The target is a cupin domain-containing protein from Actinomycetes, possibly one domain of a longer chain. Its binding site consists mainly of beta strands and neighbouring loops. The binder is a nanobody, numbered sequentially. All structures and binding outcomes here are model predictions, not measurements.

Target: MTAGSAPEFERVNLSAIPLDPVVAHAGQGTIRATTVVTGAQLAGGCNFIDVAELPPGTTIGAHRHTPAQEEFYLILAGRGLMRREDRTFEVGPGDLIRNPPGGLHGLSNTSDDVLRLFVFELSVGGDG

Starting nanobody: QVQLVESGGSLVQPGGSLRLSCAASGRISSSMLMGWFRQAPGKEREFVAAIRLSGGITNYADSAKGRFTLSRDNTKNTVYLQMNSLKPDDTAVYYCAALVSAFGIESPRLVQYWGQGTQVTVSS

Backbone model:
Amino acid sequence: MTAGSAPEFERVNLSAIPLDPVVAHAGQGTIRATTVVTGAQLAGGCNFIDVAELPPGTTIGAHRHTPAQEEFYLILAGRGLMRREDRTFEVGPGDLIRNPPGGLHGLSNTSDDVLRLFVFELSVGGDG
Amino acid sequence: QVQLVESGGSLVQPGGSLRLSCAASGRISSSMLMGWFRQAPGKEREFVAAIRLSGGITNYADSAKGRFTLSRDNTKNTVYLQMNSLKPDDTAVYYCAALVSAFGIESPRLVQYWGQGTQVTVSS
Repeated sequence: MTAGSAPEFERVNLSAIPLDPVVAHAGQGTIRATTVVTGAQLAGGCNFIDVAELPPGTTIGAHRHTPAQEEFYLILAGRGLMRREDRTFEVGPGDLIRNPPGGLHGLSNTSDDVLRLFVFELSVGGDG
Repeated sequence: QVQLVESGGSLVQPGGSLRLSCAASGRISSSMLMGWFRQAPGKEREFVAAIRLSGGITNYADSAKGRFTLSRDNTKNTVYLQMNSLKPDDTAVYYCAALVSAFGIESPRLVQYWGQGTQVTVSS
């Protein structure tokens, strides 16, 4: 099995997937993340499905996507502070946050608990 | 599928410089990160540097900061690792690595595509 290959699965528990340390978009500290399904293994125009855990005080640095990328964050657990363009707002479990094509976003865990998120990114125009 | 081909590994004297390249072919995504890991004899593969093809800040391991520069040429889907002030401790097989992901590539377990490796030897 090559590293990062999507497993052949029908069901996976996202809380059980091994995560690895990364520095996300020049953010503060080290978060933990992995790719659950790569775009090469998906039939549609999705670039990847990732999961991540942000320990307290860590961030995904603010960054702008290309016009070909539309990305969604779903908060699975914990609370944090989301940036979308010039707006900042609190987020918590069940929040689905869209970053439209060309959009800027970032996420800070300002709480004392781990923040967990699910991420997927779509290709604009449906090309994979 | 993505294929990665490295070149540029060589024998150099301490204090010397070397430029590695890695060309990517196949299905290239704007969400792709490309970069380099290295593996010295008897050691685990370790992260060196990576950059997102769509743009952004290059990330460097502490051992590479100040001496190595990663750059890209998107017209050729190629990344380059300029290595200056080489030391014997830089001796390793250097592997090109790639990942399509939201965040980063700093662990070998995250890598989706590997090159075959190119040997760099810094001889005192």

Each mutant carries replacements in the nanobody and is compared with the template, the best design so far.

## Mutant 1: position 109

Arginine 109 to valine replaces a CDR3 residue that forms a salt bridge with target Asp20. Predicted binding drops sharply. Valine still touches Asp20, but the pose shifts and binder Ser107 loses its hydrogen bond there. The charge pair probably helps anchor the loop.

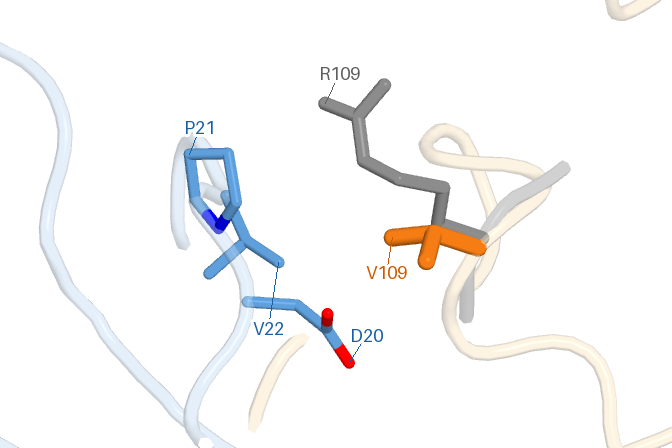
Arginine 109 to valine near target Asp20, Pro21 and Val22, with the old binder laid onto the new pose (old side chain gray, new orange, target blue). In every panel, a dashed line is a polar contact in that particular model; the text follows the consensus of the predictions, so the two can differ.

## Mutant 2: position 103

Phenylalanine 103 to valine changes a CDR3 ring nestled among target Ala24, Ile31, Ala33, Ala52, Ile60, Leu117 and Val119. This weakens modelled binding. Valine reaches only Val22, Ala24 and Ala33, probably leaving this hydrophobic pocket underfilled.

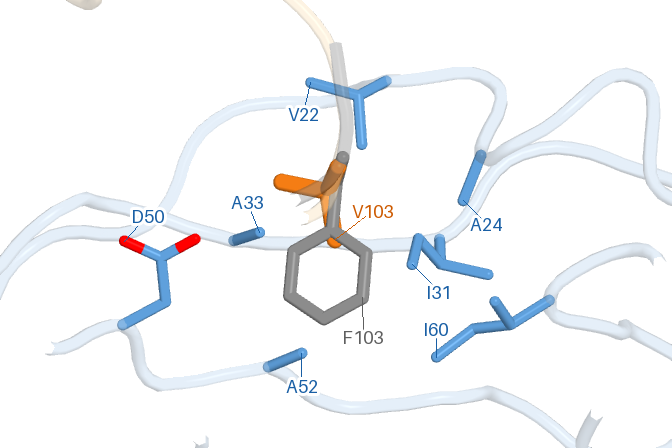
Phenylalanine 103 to valine, with target Ala24, Ile31, Ala33 and Ile60.

## Mutant 3: positions 57, 101 and 113

This mutant combines isoleucine 57 to valine, serine 101 to arginine and tyrosine 113 to leucine. On the target, Ile57 (CDR2) touches Ala26, Ser101 (CDR3) hydrogen-bonds to Asp50, and Tyr113 (CDR3) grazes Ala40. Predicted affinity sinks far below the template's. Val57 and Leu113 make no lasting contact, and Arg101 merely brushes Asp50 and its neighbours. Any of these losses could matter.

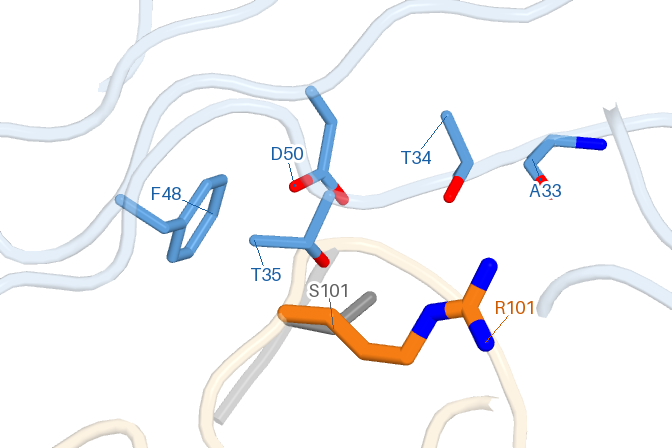
Serine 101 to arginine, with target Thr35, Phe48 and Asp50.

## Mutant 4: position 107

Serine 107 to alanine removes a CDR3 hydroxyl that hydrogen-bonds to target Asp20. The computed result is a gain, and this mutant becomes the template. Alanine still rests against Asp20. An exposed hydrogen bond may be worth little, since water offers the same, though the contacts do not explain the gain.

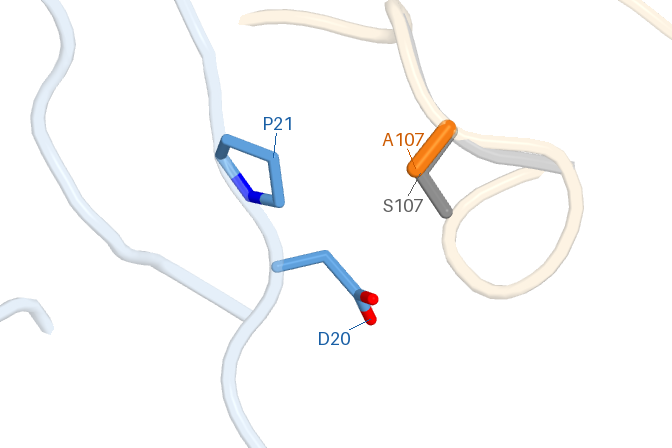
Serine 107 to alanine, beside target Asp20 and Pro21.

## Mutant 5: positions 101, 102 and 109

CDR3 receives serine 101 to glycine, alanine 102 to serine and arginine 109 to serine. Ser101 and Arg109 engage target Asp50 and Asp20 respectively, while Ala102 touches target Phe48 and bonds through its backbone to His25 and Asp50. Modelled affinity comes out behind. Ser102 adds a hydrogen bond to target Glu71, but Gly101 loses its bond and Ser109 offers only a neutral one. The missing salt bridge is a plausible cause.

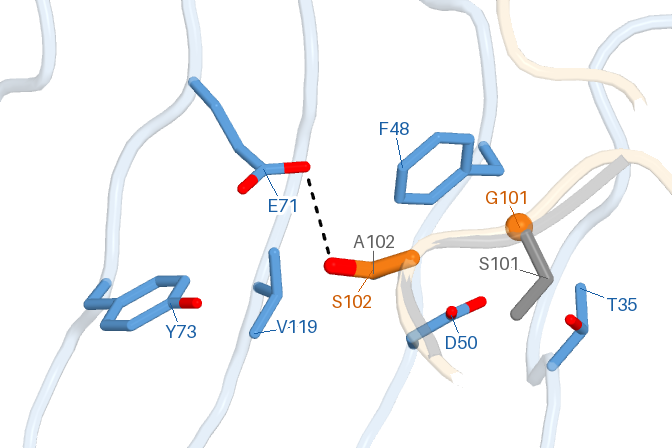
Alanine 102 to serine and serine 101 to glycine, with target Phe48, Asp50 and Glu71.

## Mutant 6: position 113

Tyrosine 113 to leucine, now alone, replaces the ring that skims target Ala40. The predicted complex seems more loosely bound. Leucine brushes target Ala3 instead, and binder Gln1 leaves Ala40. Such light contacts explain little; tyrosine may support the nanobody's own shape.

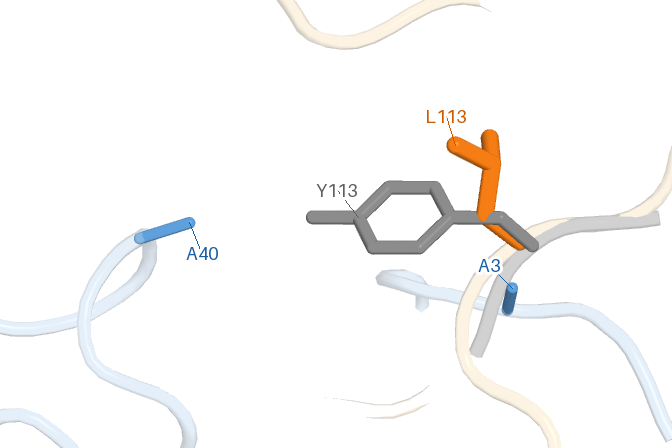
Tyrosine 113 to leucine, with target Ala3 and Ala40.

## Mutant 7: positions 28, 55 and 99

The replacements are isoleucine 28 to threonine (CDR1), glycine 55 to serine (CDR2) and leucine 99 to lysine (CDR3). Only Leu99 meets the target, lightly, at Thr35. Predicted binding rises, and all three enter the template. Lys99 hydrogen-bonds to Thr35, while binder Ser101 releases Asp50. Lysine's amine suits a hydroxyl partner, but its contribution is not isolated.

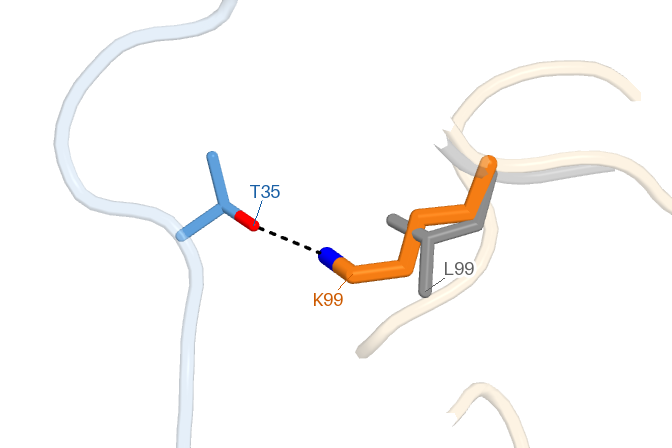
Leucine 99 to lysine, beside target Thr35.

## Mutant 8: positions 54, 103 and 107

Serine 54 to glycine (CDR2) accompanies phenylalanine 103 to tyrosine and alanine 107 to proline. The original residues respectively graze target Thr66, fill the pocket and touch Asp20. The combination weakens computed binding. Tyr103 hydrogen-bonds to target Tyr73 and Pro107 reaches Pro21, but binder Lys99, Leu110 and Gln112 lose contacts. The hydroxyl or the rigid proline may reposition CDR3.

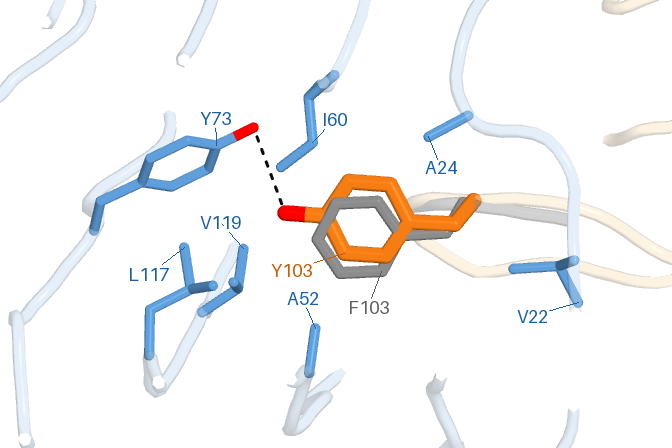
Phenylalanine 103 to tyrosine, with target Ile60, Tyr73 and Val119.

## Mutant 9: positions 29, 101 and 108

Here serine 29 to leucine (CDR1) joins serine 101 to glycine and proline 108 to valine (CDR3). Only Ser101 contacts the target, faintly, at Thr35, Phe48 and Asp50. Predicted affinity stays about level, so the template stands. Gly101 keeps those faint contacts and Leu29 grazes target Asn47, suggesting these side chains carry little of the interface.

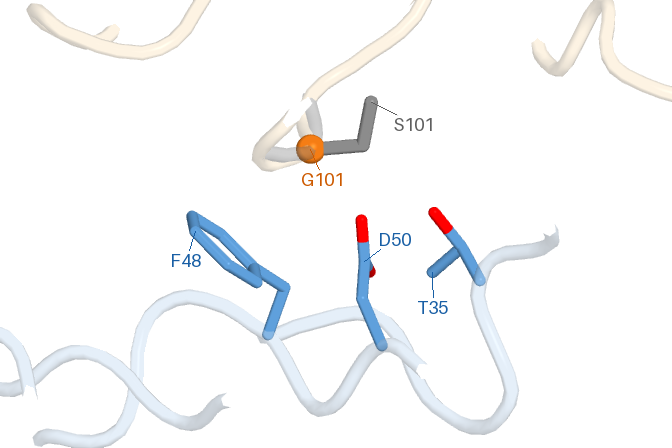
Serine 101 to glycine, with target Thr35, Phe48 and Asp50.

## Mutant 10: positions 30, 102 and 104

This mutant carries serine 30 to glycine (CDR1), alanine 102 to threonine and glycine 104 to glutamine (CDR3). Ser30 skims target Gln69 and nearby residues, Ala102 holds His25 and Asp50, and Gly104 brushes Val22 and Val23. The modelled result is a large loss. Thr102 adds a bond to His25, but binder Asn59, Glu106 and Ala107 lose contacts along target Asp20 to Val23. Extra bulk around Phe103 may push that stretch away.

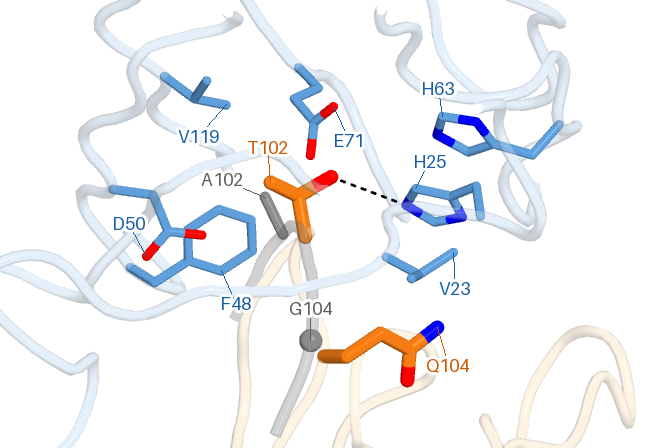
Alanine 102 to threonine and glycine 104 to glutamine, with target Val23, His25 and Asp50.

## Mutant 11: positions 33, 52 and 101

Leucine 33 to isoleucine (CDR1) comes with arginine 52 to phenylalanine (CDR2) and serine 101 to glycine. Leu33 has no stable target contact, Arg52 lies against target His25, and Ser101 touches only lightly. Computed affinity comes out ahead, giving a new template. Phe52 keeps the His25 contact, while binder Arg27, Ser31 and Val100 newly engage target Gly39, Asn47 and Phe48 respectively. An aromatic ring may suit histidine, though no replacement can be credited alone.

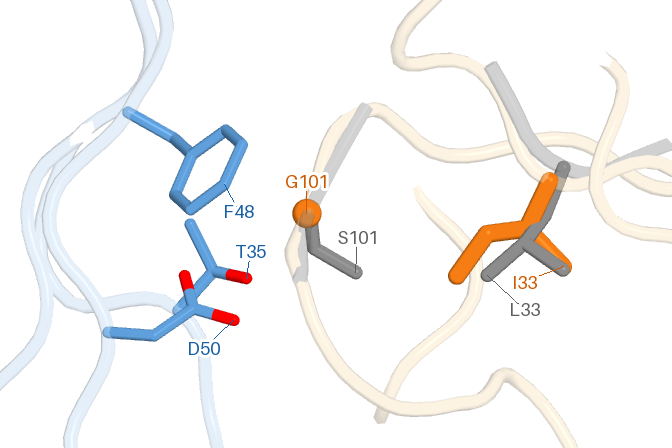
Serine 101 to glycine and leucine 33 to isoleucine, with target Thr35, Phe48 and Asp50.

## Mutant 12: position 106

Glutamate 106 to phenylalanine alters a CDR3 residue resting on target Val22. The predicted complex seems far more loosely bound. The ring finds no lasting partner, and binder Asn59, Phe103 and Ala107 lose contacts too. Glutamate probably helps maintain the loop's fit.

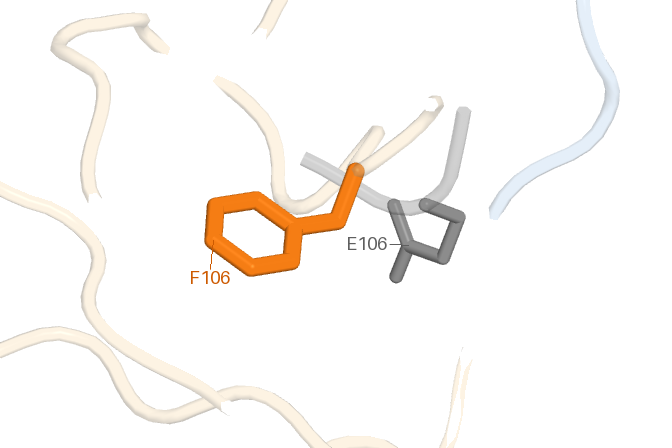
Glutamate 106 to phenylalanine, with the old binder laid onto the new pose and no target residue close enough to draw.

## Mutant 13: positions 29, 55 and 103

The replacements are serine 29 to glutamate, serine 55 to tyrosine and phenylalanine 103 to tyrosine. The serines graze target Asp127 and Arg64 respectively, and Phe103 occupies the pocket. Modelled binding drops. Tyr55 gains contacts along target His63 to His65, while Tyr103 again bonds to Tyr73 but loses Ala33 and Leu117. Both Tyr103 mutants fall behind, hinting that the pocket disfavors a hydroxyl.

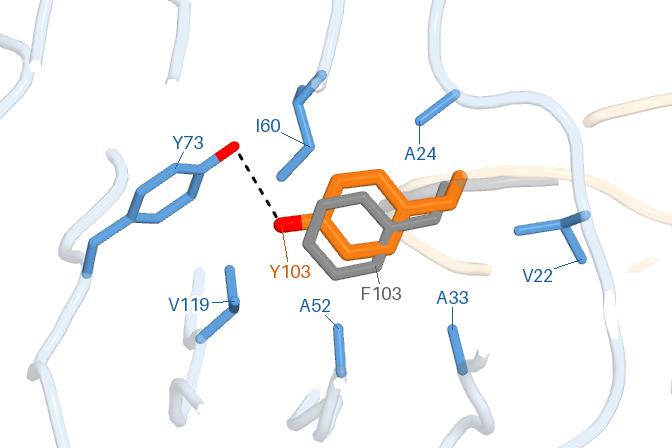
Phenylalanine 103 to tyrosine, with target Ala33, Ile60 and Tyr73.

## Mutant 14: positions 59, 101 and 109

Asparagine 59 to aspartate (CDR2) joins glycine 101 to arginine and arginine 109 to histidine. The originals respectively touch target Val23, brush Phe48 and its neighbours, and pair with Asp20. The set greatly weakens predicted binding. Arg101 bonds to target Thr35, but binder Ser31 and Val100 leave Phe48, and His109 trades the salt bridge for a hydrogen bond. Crowding and lost charge may both contribute.

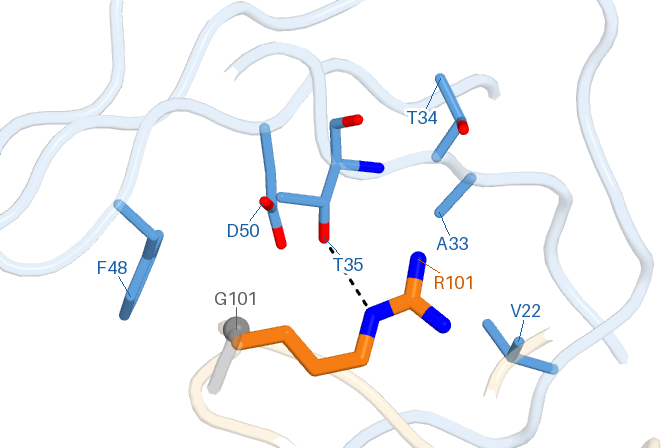
Glycine 101 to arginine, with target Thr35, Phe48 and Asp50.

## Mutant 15: positions 52, 55 and 101

This mutant combines phenylalanine 52 to methionine, serine 55 to arginine and glycine 101 to serine. Phe52 lies on target His25, Ser55 skims Arg64, and Gly101 brushes Thr35, Phe48 and Asp50. Computed affinity sinks far below the template's. Met52 retains His25 and Arg55 reaches target Ala62 and His63, but binder Ile57 leaves His25 and Asn59 leaves Val23. CDR2 may sit less snugly.

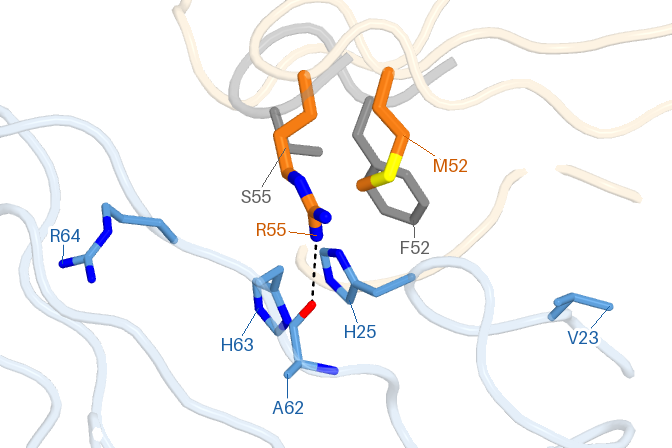
Serine 55 to arginine and phenylalanine 52 to methionine, with target His25, Ala62 and His63.

## What the target wants

Mutant 11 is the overall best, with a confidently modelled interface and predicted binding far above the start. It carries Thr28, Ile33, Phe52, Ser55, Lys99, Gly101 and Ala107.

Final nanobody: QVQLVESGGSLVQPGGSLRLSCAASGRTSSSMIMGWFRQAPGKEREFVAAIFLSSGITNYADSAKGRFTLSRDNTKNTVYLQMNSLKPDDTAVYYCAAKVGAFGIEAPRLVQYWGQGTQVTVSS

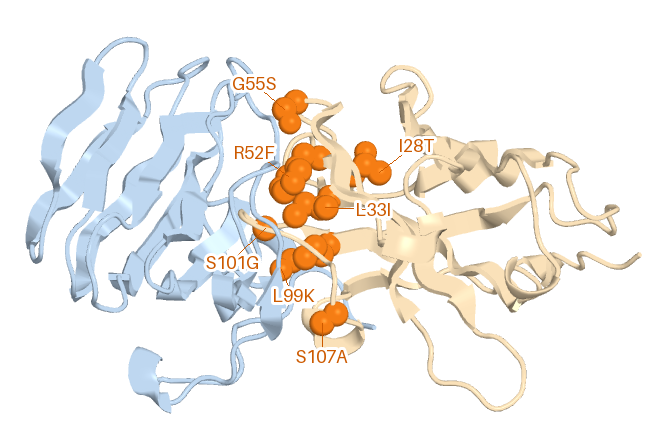
The final complex, target pale blue and binder pale orange, with side chains that differ from the start as orange spheres.

The predictions favor an interface built on CDR3: phenylalanine at 103 for the hydrophobic pocket, arginine at 109 for target Asp20, and glutamate at 106 against target Val22. Alanine suits 107, and tyrosine outperforms leucine at 113. Evidence from combined replacements also favors small residues at 101, 102 and 104, lysine at 99 for target Thr35, and phenylalanine at 52 for target His25. Binder Ser31 holds the polar patch of target Asn47, Gln69 and Glu121, though it is never varied.

The predictions argue against shrinking Phe103, removing the charge at 109 or placing phenylalanine at 106. More tentatively, they discourage tyrosine at 103, arginine at 101 and bulk at 55, where new hydrogen bonds repeatedly fail to deliver a predicted gain.